Student: A glutamate on a helix, right beside a hydrophobic patch, marks this site on small ribosomal subunit protein uS19 from Brachyspira hyodysenteriae.

The target sequence is: MSRSIKKGPFVDKNLFKKIQAGDNKHQIKTYSRASTIIPEMIGFTINVHNGKTFVAVYIQENMIGHKLGEFAPTRKFISHAGAAKVGKK

The starting antibody Fv is: VH: EVQLVESGGGLVQPGGSLRLSCAASGFTFSENSMNWVRQAPGKGLEWVGEIKSKNRGYTTHYAESVKGRFTISRDDSKNSLYLQMNSLKTEDTAVYYCARKYVYLDDGNYFSFYFDPWGQGTTVTVSS VL: DIVMTQTPLSLSVTPGQPASISCKSSQSLTVRDVMTFLNWVLQKPGQSPQRLIYEVSNRASGVPDRFSGSGSGTDFTLKISRVEAEDVGVYYCMQILKGYTFGQGTKLEIK

Co-folded model of the target and the binder:
Amino acid sequence: MSRSIKKGPFVDKNLFKKIQAGDNKHQIKTYSRASTIIPEMIGFTINVHNGKTFVAVYIQENMIGHKLGEFAPTRKFISHAGAAKVGKK
Amino acid sequence: EVQLVESGGGLVQPGGSLRLSCAASGFTFSENSMNWVRQAPGKGLEWVGEIKSKNRGYTTHYAESVKGRFTISRDDSKNSLYLQMNSLKTEDTAVYYCARKYVYLDDGNYFSFYFDPWGQGTTVTVSS
Amino acid sequence: DIVMTQTPLSLSVTPGQPASISCKSSQSLTVRDVMTFLNWVLQKPGQSPQRLIYEVSNRASGVPDRFSGSGSGTDFTLKISRVEAEDVGVYYCMQILKGYTFGQGTKLEIK
Repeated sequence: MSRSIKKGPFVDKNLFKKIQAGDNKHQIKTYSRASTIIPEMIGFTINVHNGKTFVAVYIQENMIGHKLGEFAPTRKFISHAGAAKVGKK
Repeated sequence: EVQLVESGGGLVQPGGSLRLSCAASGFTFSENSMNWVRQAPGKGLEWVGEIKSKNRGYTTHYAESVKGRFTISRDDSKNSLYLQMNSLKTEDTAVYYCARKYVYLDDGNYFSFYFDPWGQGTTVTVSS
Repeated sequence: DIVMTQTPLSLSVTPGQPASISCKSSQSLTVRDVMTFLNWVLQKPGQSPQRLIYEVSNRASGVPDRFSGSGSGTDFTLKISRVEAEDVGVYYCMQILKGYTFGQGTKLEIK
């Protein structure tokens, strides 16, 4: 029997349930930094733990295939110059 | 049992209108995007359009061949999907299927996606 | 729109012989080398379409192991190692990345 373990992106089970239910679309919290961003997450704000706090990550189409943890760095990096410009979209 | 049943097909004149229904059972309808797919006699499958789930804002997308003439809607309280077809043309003659975009995790927590189930289809004939 | 092109459009096969169906997409269906949005659908005579292979190579429940899928990017293949009478029908590749598009279908018949 061939196992299909290799293919398909990993998604935390509890996170997936929250995405499917859709309640609290902008209040979802997760510790699963290893979860892959899938199309079903687009438009959600997922609060991803970075070891100290939850970082709000708004999911956009160009993020698909990345891991959530890539957008919630484990270091608090607040560049003095970059921080002044962050308020611009 | 997870099931989709289409209804509302029939014979209609070119330029006419018809409304198709798709009744769902056996799953949480509001959590799933739903699709219409058609098949003209002797031809292949052609996607018609999609309506997203409640958590995705019920947004709709359409194939270019039907845009502006067809409208997909749903009523989650009735587990029902609808296709309103206006300004019908002879090339709209087809069997119309509804299908669920099923998204789930396998036993290893890997994301999977496919159309399942499909309904049995309802036939629309546009002829003078 | 992503165009899906299947070859051949028709196969006539003696039972026990292999069959191979090619599917090409007009743009890559593989996103970041992590997800590939390509499925195969089977429509047996007189029936509704049904899932067959998902995400390139994974067989749906109940699909015999003589069916296999392969490919990446824009080039995909469905193979049947030994065709049986119950395999007759029309096989469609289907992209589910954007706007869901089917190939033209490949009709498999028994000689």

How do they meet?

Tutor: The structures are computed rather than measured, and every statement about binding rests on a prediction of the interface. Numbering runs sequentially along each chain, with H: for heavy, L: for light and no prefix for the target.

That glutamate, Glu40, forms a salt bridge with H:Lys101 in CDR-H3. The same loop covers Pro9, Phe10, Val11 and Phe16 and pairs with the target backbone. CDR-H2 reaches Ile19 and Gln20, while CDR-L1 lies against Pro9, Pro39 and the stretch around Ile64.

Student: What does the mutation L:Asp33→Gln do?

Tutor: Computed binding stays about the same. Neither side chain at this CDR-L1 position holds a lasting contact with the target, so removing the charge appears to matter little. The starting design remains the current lead.

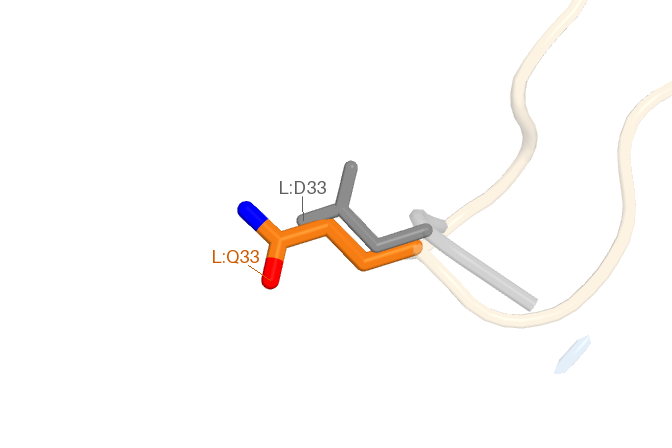
L:Asp33→Gln is shown with the old side chain gray and the new one orange; target residues, blue in close-ups, are too distant to appear here. Dashes in these pictures mark polar contacts in a single prediction; the text counts only contacts that most of the models share.

Student: What about H:Leu105→Arg with L:Asn58→Asp?

Tutor: Computed binding goes down. In CDR-H3, H:Leu105 rests against Val11, Lys13 and Phe16. Arginine keeps the latter two but loses Val11, which H:Phe111 picks up. In CDR-L2, L:Asp58 only grazes Lys6 and Lys7, where asparagine has no stable contact. A charge on the hydrophobic patch is a plausible cause, though this pair cannot separate the mutations.

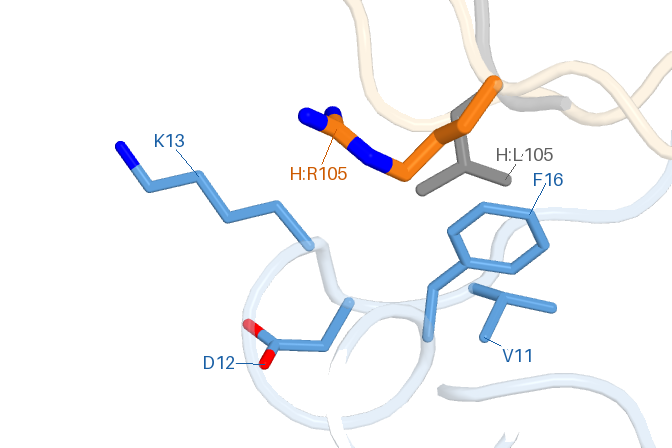
H:Leu105→Arg is shown with target Val11, Asp12, Lys13 and Phe16.

Student: And H:Tyr104→Ala with H:Leu105→Ile?

Tutor: This variant leaves computed binding roughly level, so it is not kept. H:Tyr104 only brushes Phe16, and alanine gives up that marginal contact. Isoleucine loses Lys13 but still covers Val11 and Phe16, which suggests that those hydrophobic partners are the ones that count.

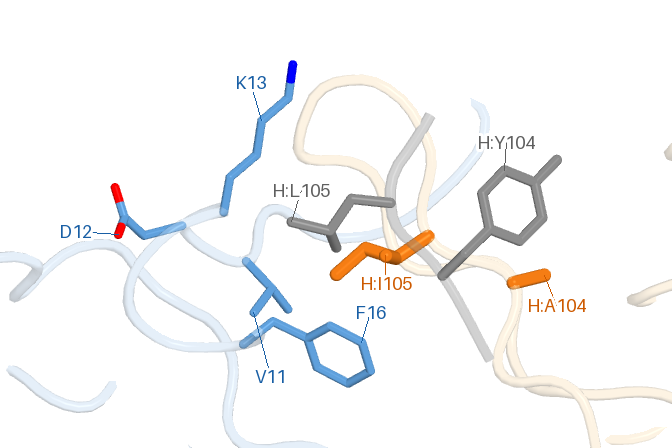
H:Leu105→Ile and H:Tyr104→Ala appear beside target Val11, Asp12, Lys13 and Phe16.

Student: How does H:Leu105→Arg fare alone?

Tutor: It sends computed binding down by itself. Again the side chain keeps Lys13 and Phe16 and loses Val11. Elsewhere, H:Phe113 gains Pro39, and H:Asn55 loses its hydrogen bond to the Gln20 backbone. Arginine probably makes a poor cover for nonpolar residues, especially beside the positive Lys13.

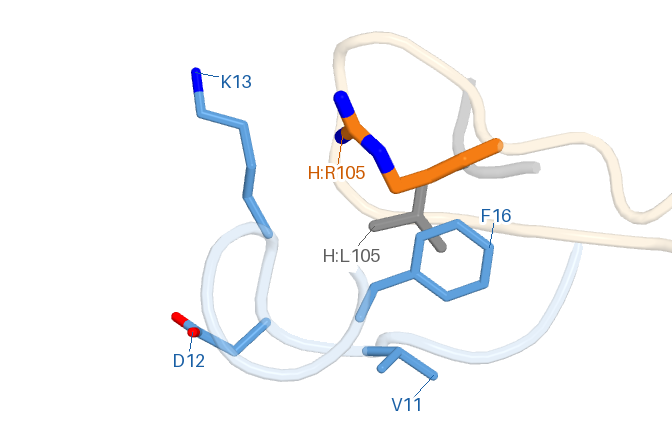
H:Leu105→Arg is drawn among target Val11, Asp12, Lys13 and Phe16.

Student: What happens with H:Asn55→Phe and H:Asn109→Val?

Tutor: Together they bring computed binding down. In CDR-H2, phenylalanine lies against Ala21, Gly22 and Asp23, but its ring cannot replace asparagine's hydrogen bonds to the Ile19 and Gln20 backbone. In CDR-H3, H:Val109 sits against Lys7 and Gly8, giving up Phe10 and the backbone pairing with Val11. Either loss could be responsible.

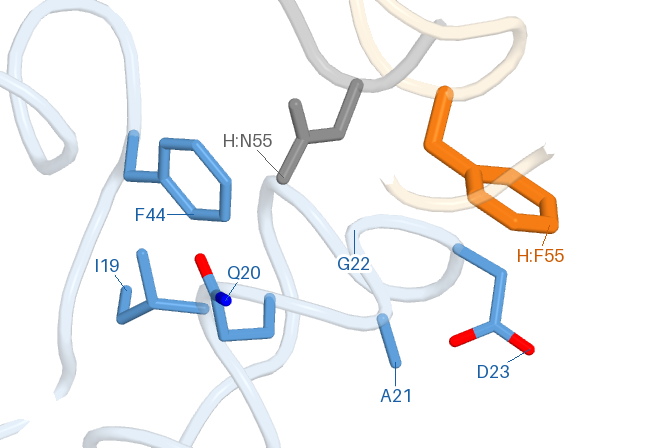
H:Asn55→Phe is shown with target Ile19 through Asp23 and Phe44.

Student: What does H:Phe111→Tyr do?

Tutor: Computed binding goes up, and this variant becomes the current lead. The CDR-H3 residue keeps its backbone pairing with Pro9 and its packing against Pro9, Ile38 and Glu40, while trading Phe16 for Pro39. It also gains a hydrogen bond to Glu40. Tyrosine seems to suit this boundary, offering a ring to the nonpolar surface and a hydroxyl to the carboxylate.

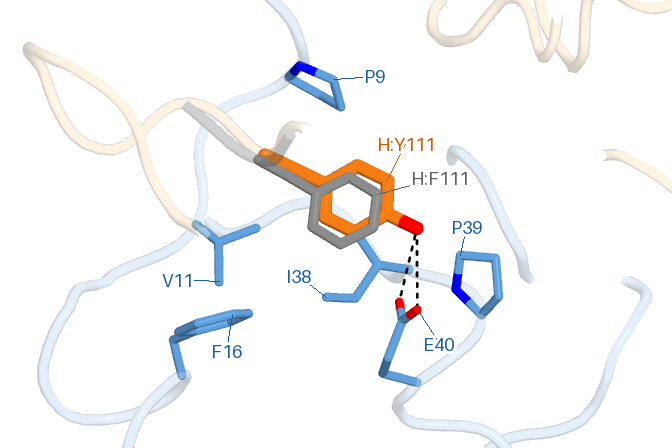
H:Phe111→Tyr appears with target Pro9, Val11, Phe16, Ile38, Pro39 and Glu40.

Student: With that tyrosine in place, what about H:Asn55→Ala?

Tutor: There is little change in computed binding, and the current lead stands. Alanine drops the hydrogen bond to the Ile19 backbone and the contacts with Gly22 and Phe44, but the position still bonds to Lys25 through its own backbone. The asparagine side chain looks dispensable.

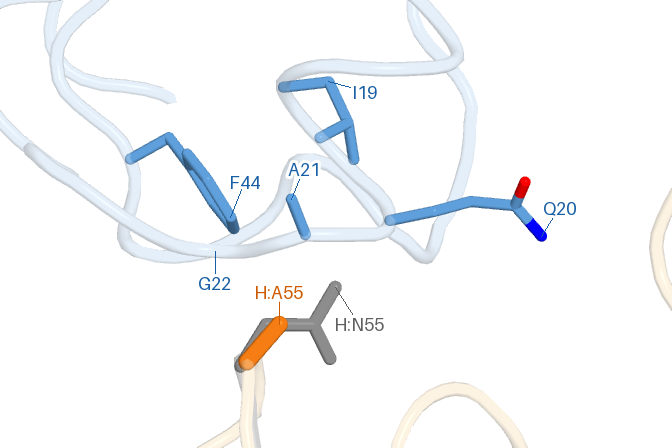
H:Asn55→Ala is shown beside target Ile19 through Gly22 and Phe44.

Student: And H:Asp106→Tyr with L:Ser57→Tyr?

Tutor: Computed binding holds about steady, so neither carries forward. H:Tyr106 in CDR-H3 reaches Lys7, whereas aspartate has no lasting partner, and H:Asn109 adds a hydrogen bond to the Val11 backbone. The CDR-L2 mutation swaps a glancing touch on Lys6 for one on Ile5. Extra contacts do not always improve the prediction.

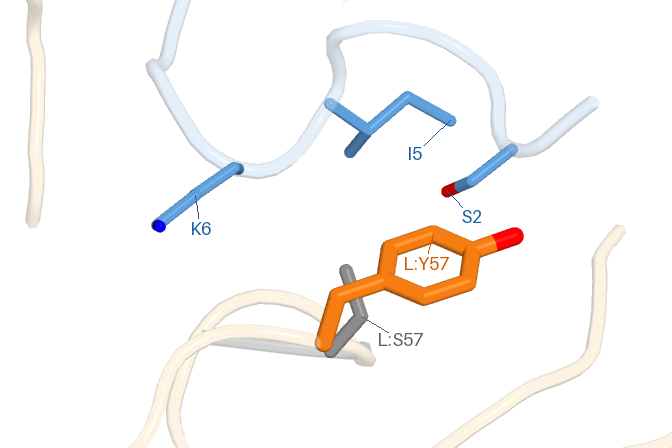
L:Ser57→Tyr is drawn with target Ser2, Ile5 and Lys6.

Student: What comes of H:Glu31→Asn with H:Tyr114→Asn?

Tutor: The pair takes computed binding up, and both join the current lead. In CDR-H1, H:Glu31 rests on Gln20, while asparagine only skims Gln20 and Ala21. Neither H:Tyr114 nor its replacement in CDR-H3 steadily touches the target.

That loop's contacts do shift. H:Gly108 takes over the Val11 backbone pairing from H:Asn109, which moves from Phe10 to Lys7 and Gly8, and H:Val103 loses a backbone hydrogen bond to Gln20. These exchanges do not clearly explain the gain, and neither mutation can take the credit alone.

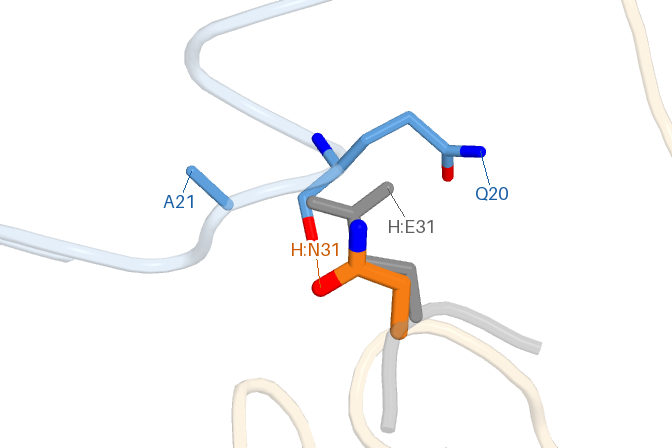
H:Glu31→Asn appears next to target Gln20 and Ala21.

Student: How about L:Phe37→Glu with L:Asn58→Arg?

Tutor: Computed binding goes down sharply. L:Phe37 in CDR-L1 lies against Pro39, and glutamate loses that contact. L:Arg58 merely grazes Gly8, where asparagine grazes Ile5 and Lys6. H:Tyr110 also loses Phe16 and Glu40, and H:Asn55 its bond to the Ile19 backbone. Aromatic rings pack well against proline, so replacing one with a negative charge near Glu40 is the likelier cause, though it is not isolated.

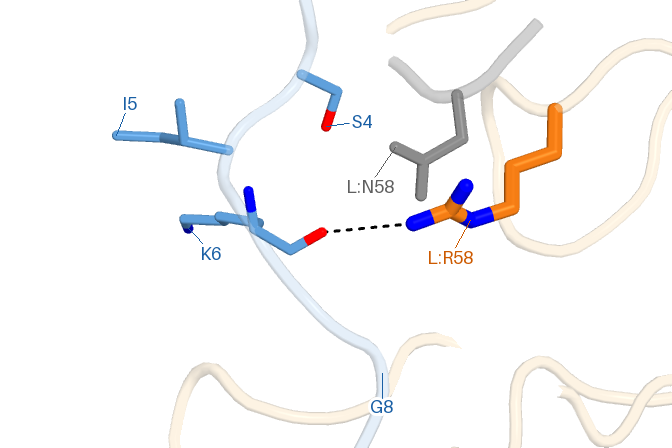
L:Asn58→Arg is shown with target Ser4, Ile5, Lys6 and Gly8.

Student: What do H:Leu105→Met and H:Gly108→Phe do?

Tutor: They drive computed binding far down. Methionine retains leucine's partners, Val11, Lys13 and Phe16. H:Phe108, however, loses glycine's backbone pairing with Val11 and finds no stable substitute. H:Tyr110 also loses its packing against Pro9 and Phe16, and H:Tyr111 a hydrogen bond to the Gly8 backbone. The bulky ring may distort the loop, although methionine could contribute.

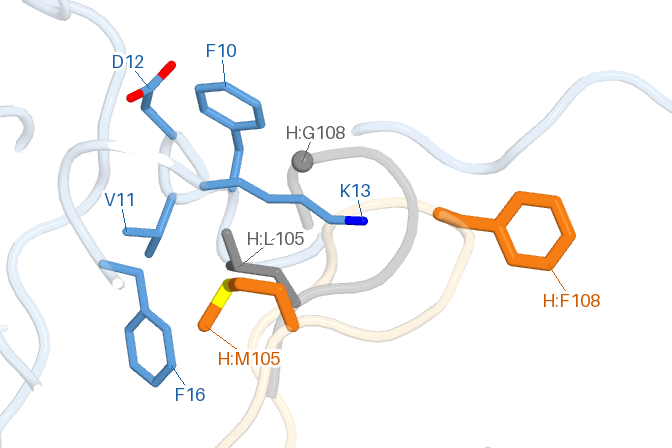
H:Leu105→Met and H:Gly108→Phe are drawn with target Phe10 through Lys13 and Phe16.

Student: And H:Asn55→Ala together with H:Gly108→Asn?

Tutor: Here computed binding goes up, making this variant the current lead. H:Ala55 gives up Ile19 and Gly22, keeps Phe44 and bonds to Lys25 through its backbone. H:Asn108 only brushes Phe10, and the Val11 pairing passes back to H:Asn109, which returns from Lys7 and Gly8 to Phe10. H:Val103 regains its bond to Gln20, while H:Tyr110 loses a backbone pairing with Pro9.

The earlier neutral result for alanine hints that reseating CDR-H3 matters, but that comparison has a different background, so the gain belongs to the pair.

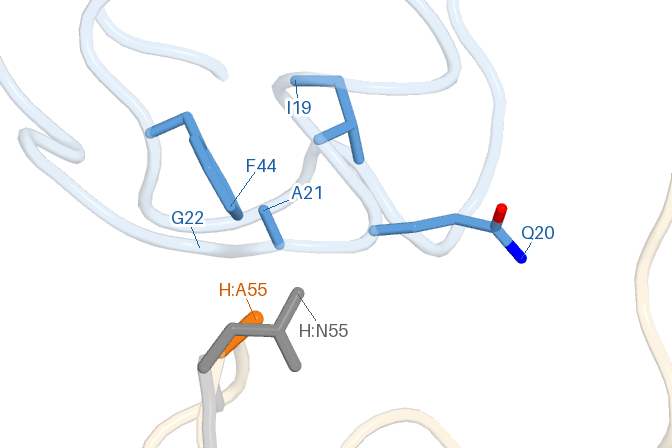
H:Asn55→Ala appears with target Ile19 through Gly22 and Phe44.

Student: What about H:Leu105→Gln with L:Arg32→Leu?

Tutor: Computed binding goes down with these two. Glutamine keeps Phe16 and hydrogen bonds to the Val11 backbone, but no longer packs against Val11 or Lys13. In CDR-L1, leucine stays against Gly65 and His66 while losing arginine's hydrogen bonds to His66 and the Asn62 and Ile64 backbone. H:Tyr110 gains Lys7. The result fits a preference for nonpolar cover over Val11, without excluding a cost from the light chain.

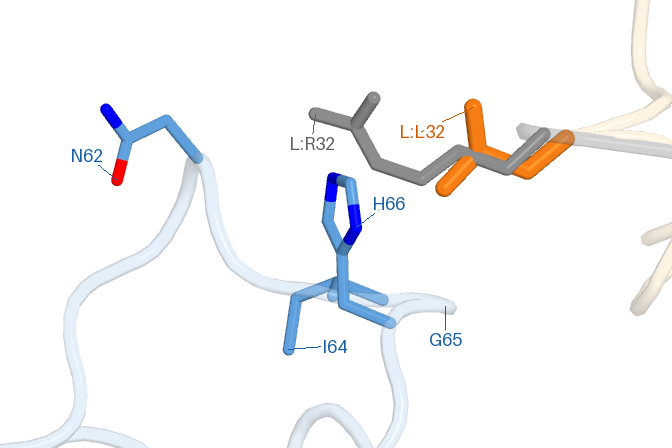
L:Arg32→Leu is shown with target Asn62, Ile64, Gly65 and His66.

Student: How does H:Val103→Arg with L:Val31→Trp compare?

Tutor: Computed binding goes down by a large margin. H:Arg103 forms a salt bridge with Glu40, but valine's contact with Phe16 disappears, as does the H:Lys101 salt bridge. L:Trp31 keeps Ile64 and spreads onto Pro39, which both L:Phe37 and H:Tyr111 lose, though the tyrosine gains Phe16. Each larger residue seems to displace existing partners, and their shares of the damage are unknown.

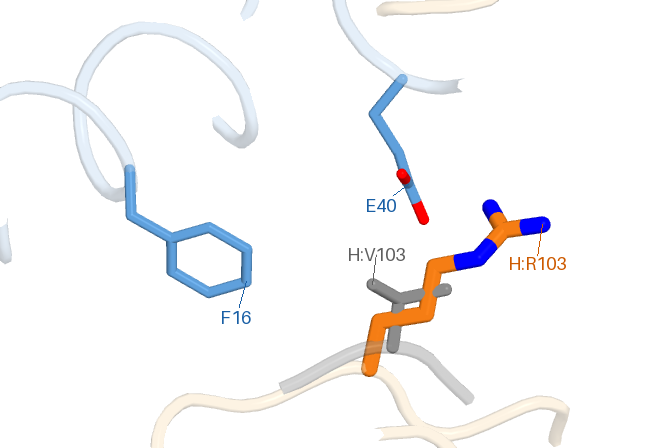
H:Val103→Arg is drawn beside target Phe16 and Glu40.

Student: What follows from H:Arg56→Asn and H:Gly57→Thr?

Tutor: Computed binding hardly moves, and the current lead stays. In CDR-H2, arginine lies against Glu40 and bonds to the Pro39 backbone, whereas asparagine bonds to the Glu40 backbone. Threonine adds only a faint touch on Lys25, and H:Tyr110 gains Lys7. One hydrogen bond may simply substitute for another.

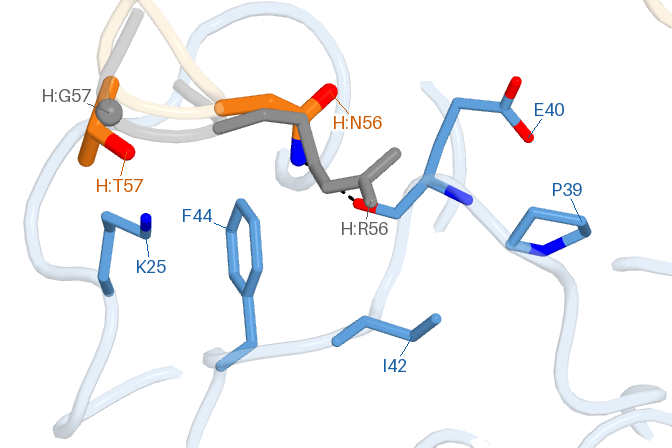
H:Arg56→Asn and H:Gly57→Thr appear with target Lys25, Pro39, Glu40, Ile42 and Phe44.

Student: What does L:Arg32→Gly do?

Tutor: It leaves computed binding about where it is, and is not kept. Glycine loses all of arginine's hydrogen bonds, to Asn62, Ile64 and His66, and scarcely reaches Gly65. The contacts do not explain this tolerance. Perhaps those bonds gain little over bonds to water. It also points toward H:Leu105→Gln as the costly half of the earlier pair.

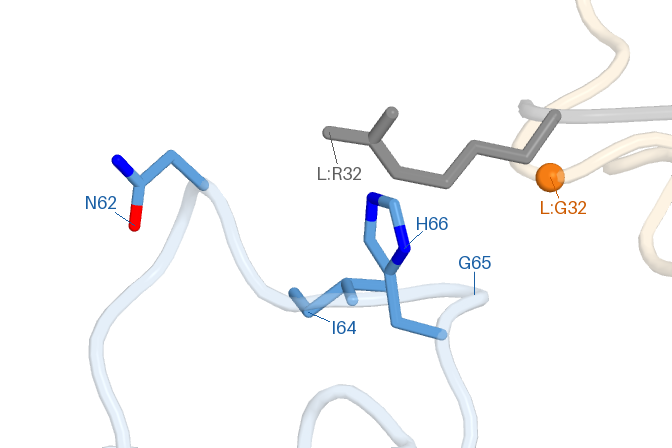
L:Arg32→Gly is shown beside target Asn62, Ile64, Gly65 and His66.

Student: And L:Val31→Asn with L:Arg32→Gln?

Tutor: Computed binding is essentially unchanged, so neither is retained. Asparagine rests on Ile64 as valine does. Glutamine keeps the packing against Gly65 and His66 and the bond to His66, but loses the bonds to the target backbone, while L:Met35 gains Ile38. This part of CDR-L1 appears tolerant of modest polar side chains.

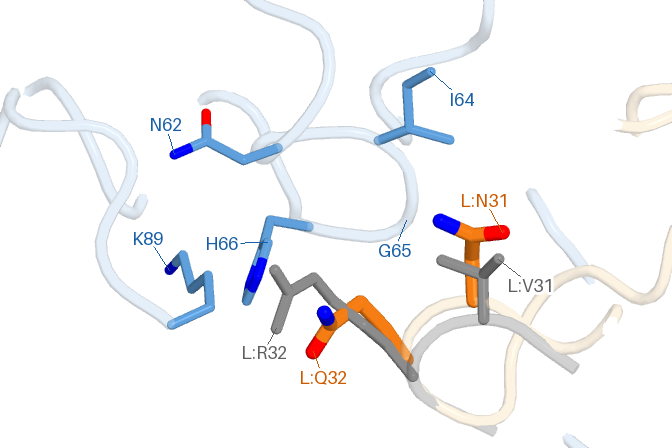
L:Arg32→Gln and L:Val31→Asn are drawn with target Asn62, Ile64, Gly65, His66 and Lys89.

Student: Which design ranks highest overall?

Tutor: The variant carrying H:Glu31→Asn, H:Asn55→Ala, H:Gly108→Asn, H:Phe111→Tyr and H:Tyr114→Asn, with the light chain unchanged. Its computed binding is far above the start, and its interface is confidently predicted.

Its sequence is: VH: EVQLVESGGGLVQPGGSLRLSCAASGFTFSNNSMNWVRQAPGKGLEWVGEIKSKARGYTTHYAESVKGRFTISRDDSKNSLYLQMNSLKTEDTAVYYCARKYVYLDDNNYYSFNFDPWGQGTTVTVSS VL: DIVMTQTPLSLSVTPGQPASISCKSSQSLTVRDVMTFLNWVLQKPGQSPQRLIYEVSNRASGVPDRFSGSGSGTDFTLKISRVEAEDVGVYYCMQILKGYTFGQGTKLEIK

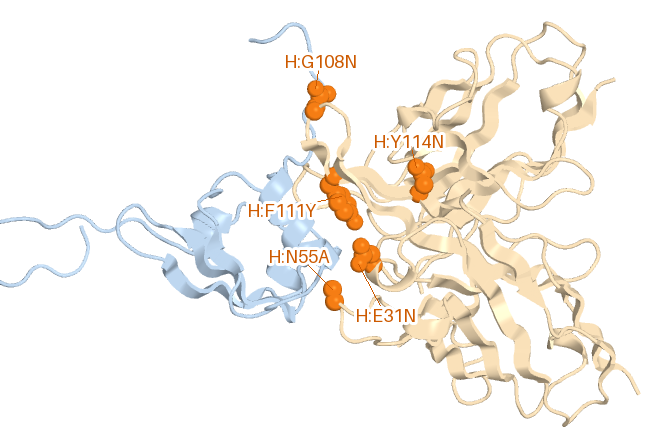
The whole final complex shows the target in pale blue and the binder in pale orange, with side chains that differ from the start as orange spheres.

Student: So what does this target want from a binder?

Tutor: The predictions favor a CDR-H3 that covers the hydrophobic patch while pairing with the target backbone, through H:Asn109 at Val11 and H:Tyr111 at Pro9. That tyrosine is the one isolated gain, and it joins H:Lys101 in giving Glu40 polar partners. Val11 and Phe16 appear best served by an aliphatic residue such as H:Leu105 or isoleucine, with compact H:Val103 alongside, and Pro39 by the aromatic L:Phe37. Small H:Ala55 with H:Asn108 is favored as a pair, as is H:Asn31 with H:Asn114. H:Arg56 and L:Arg32 look replaceable despite their hydrogen bonds.

The predictions argue against arginine in place of H:Leu105, and probably glutamine too. On the weaker evidence of paired mutations, they also disfavor a charge replacing L:Phe37, a bulky ring in place of H:Asn108, changes that leave the Val11 backbone unpaired, and large side chains that compete with the existing partners of Pro39 and Glu40.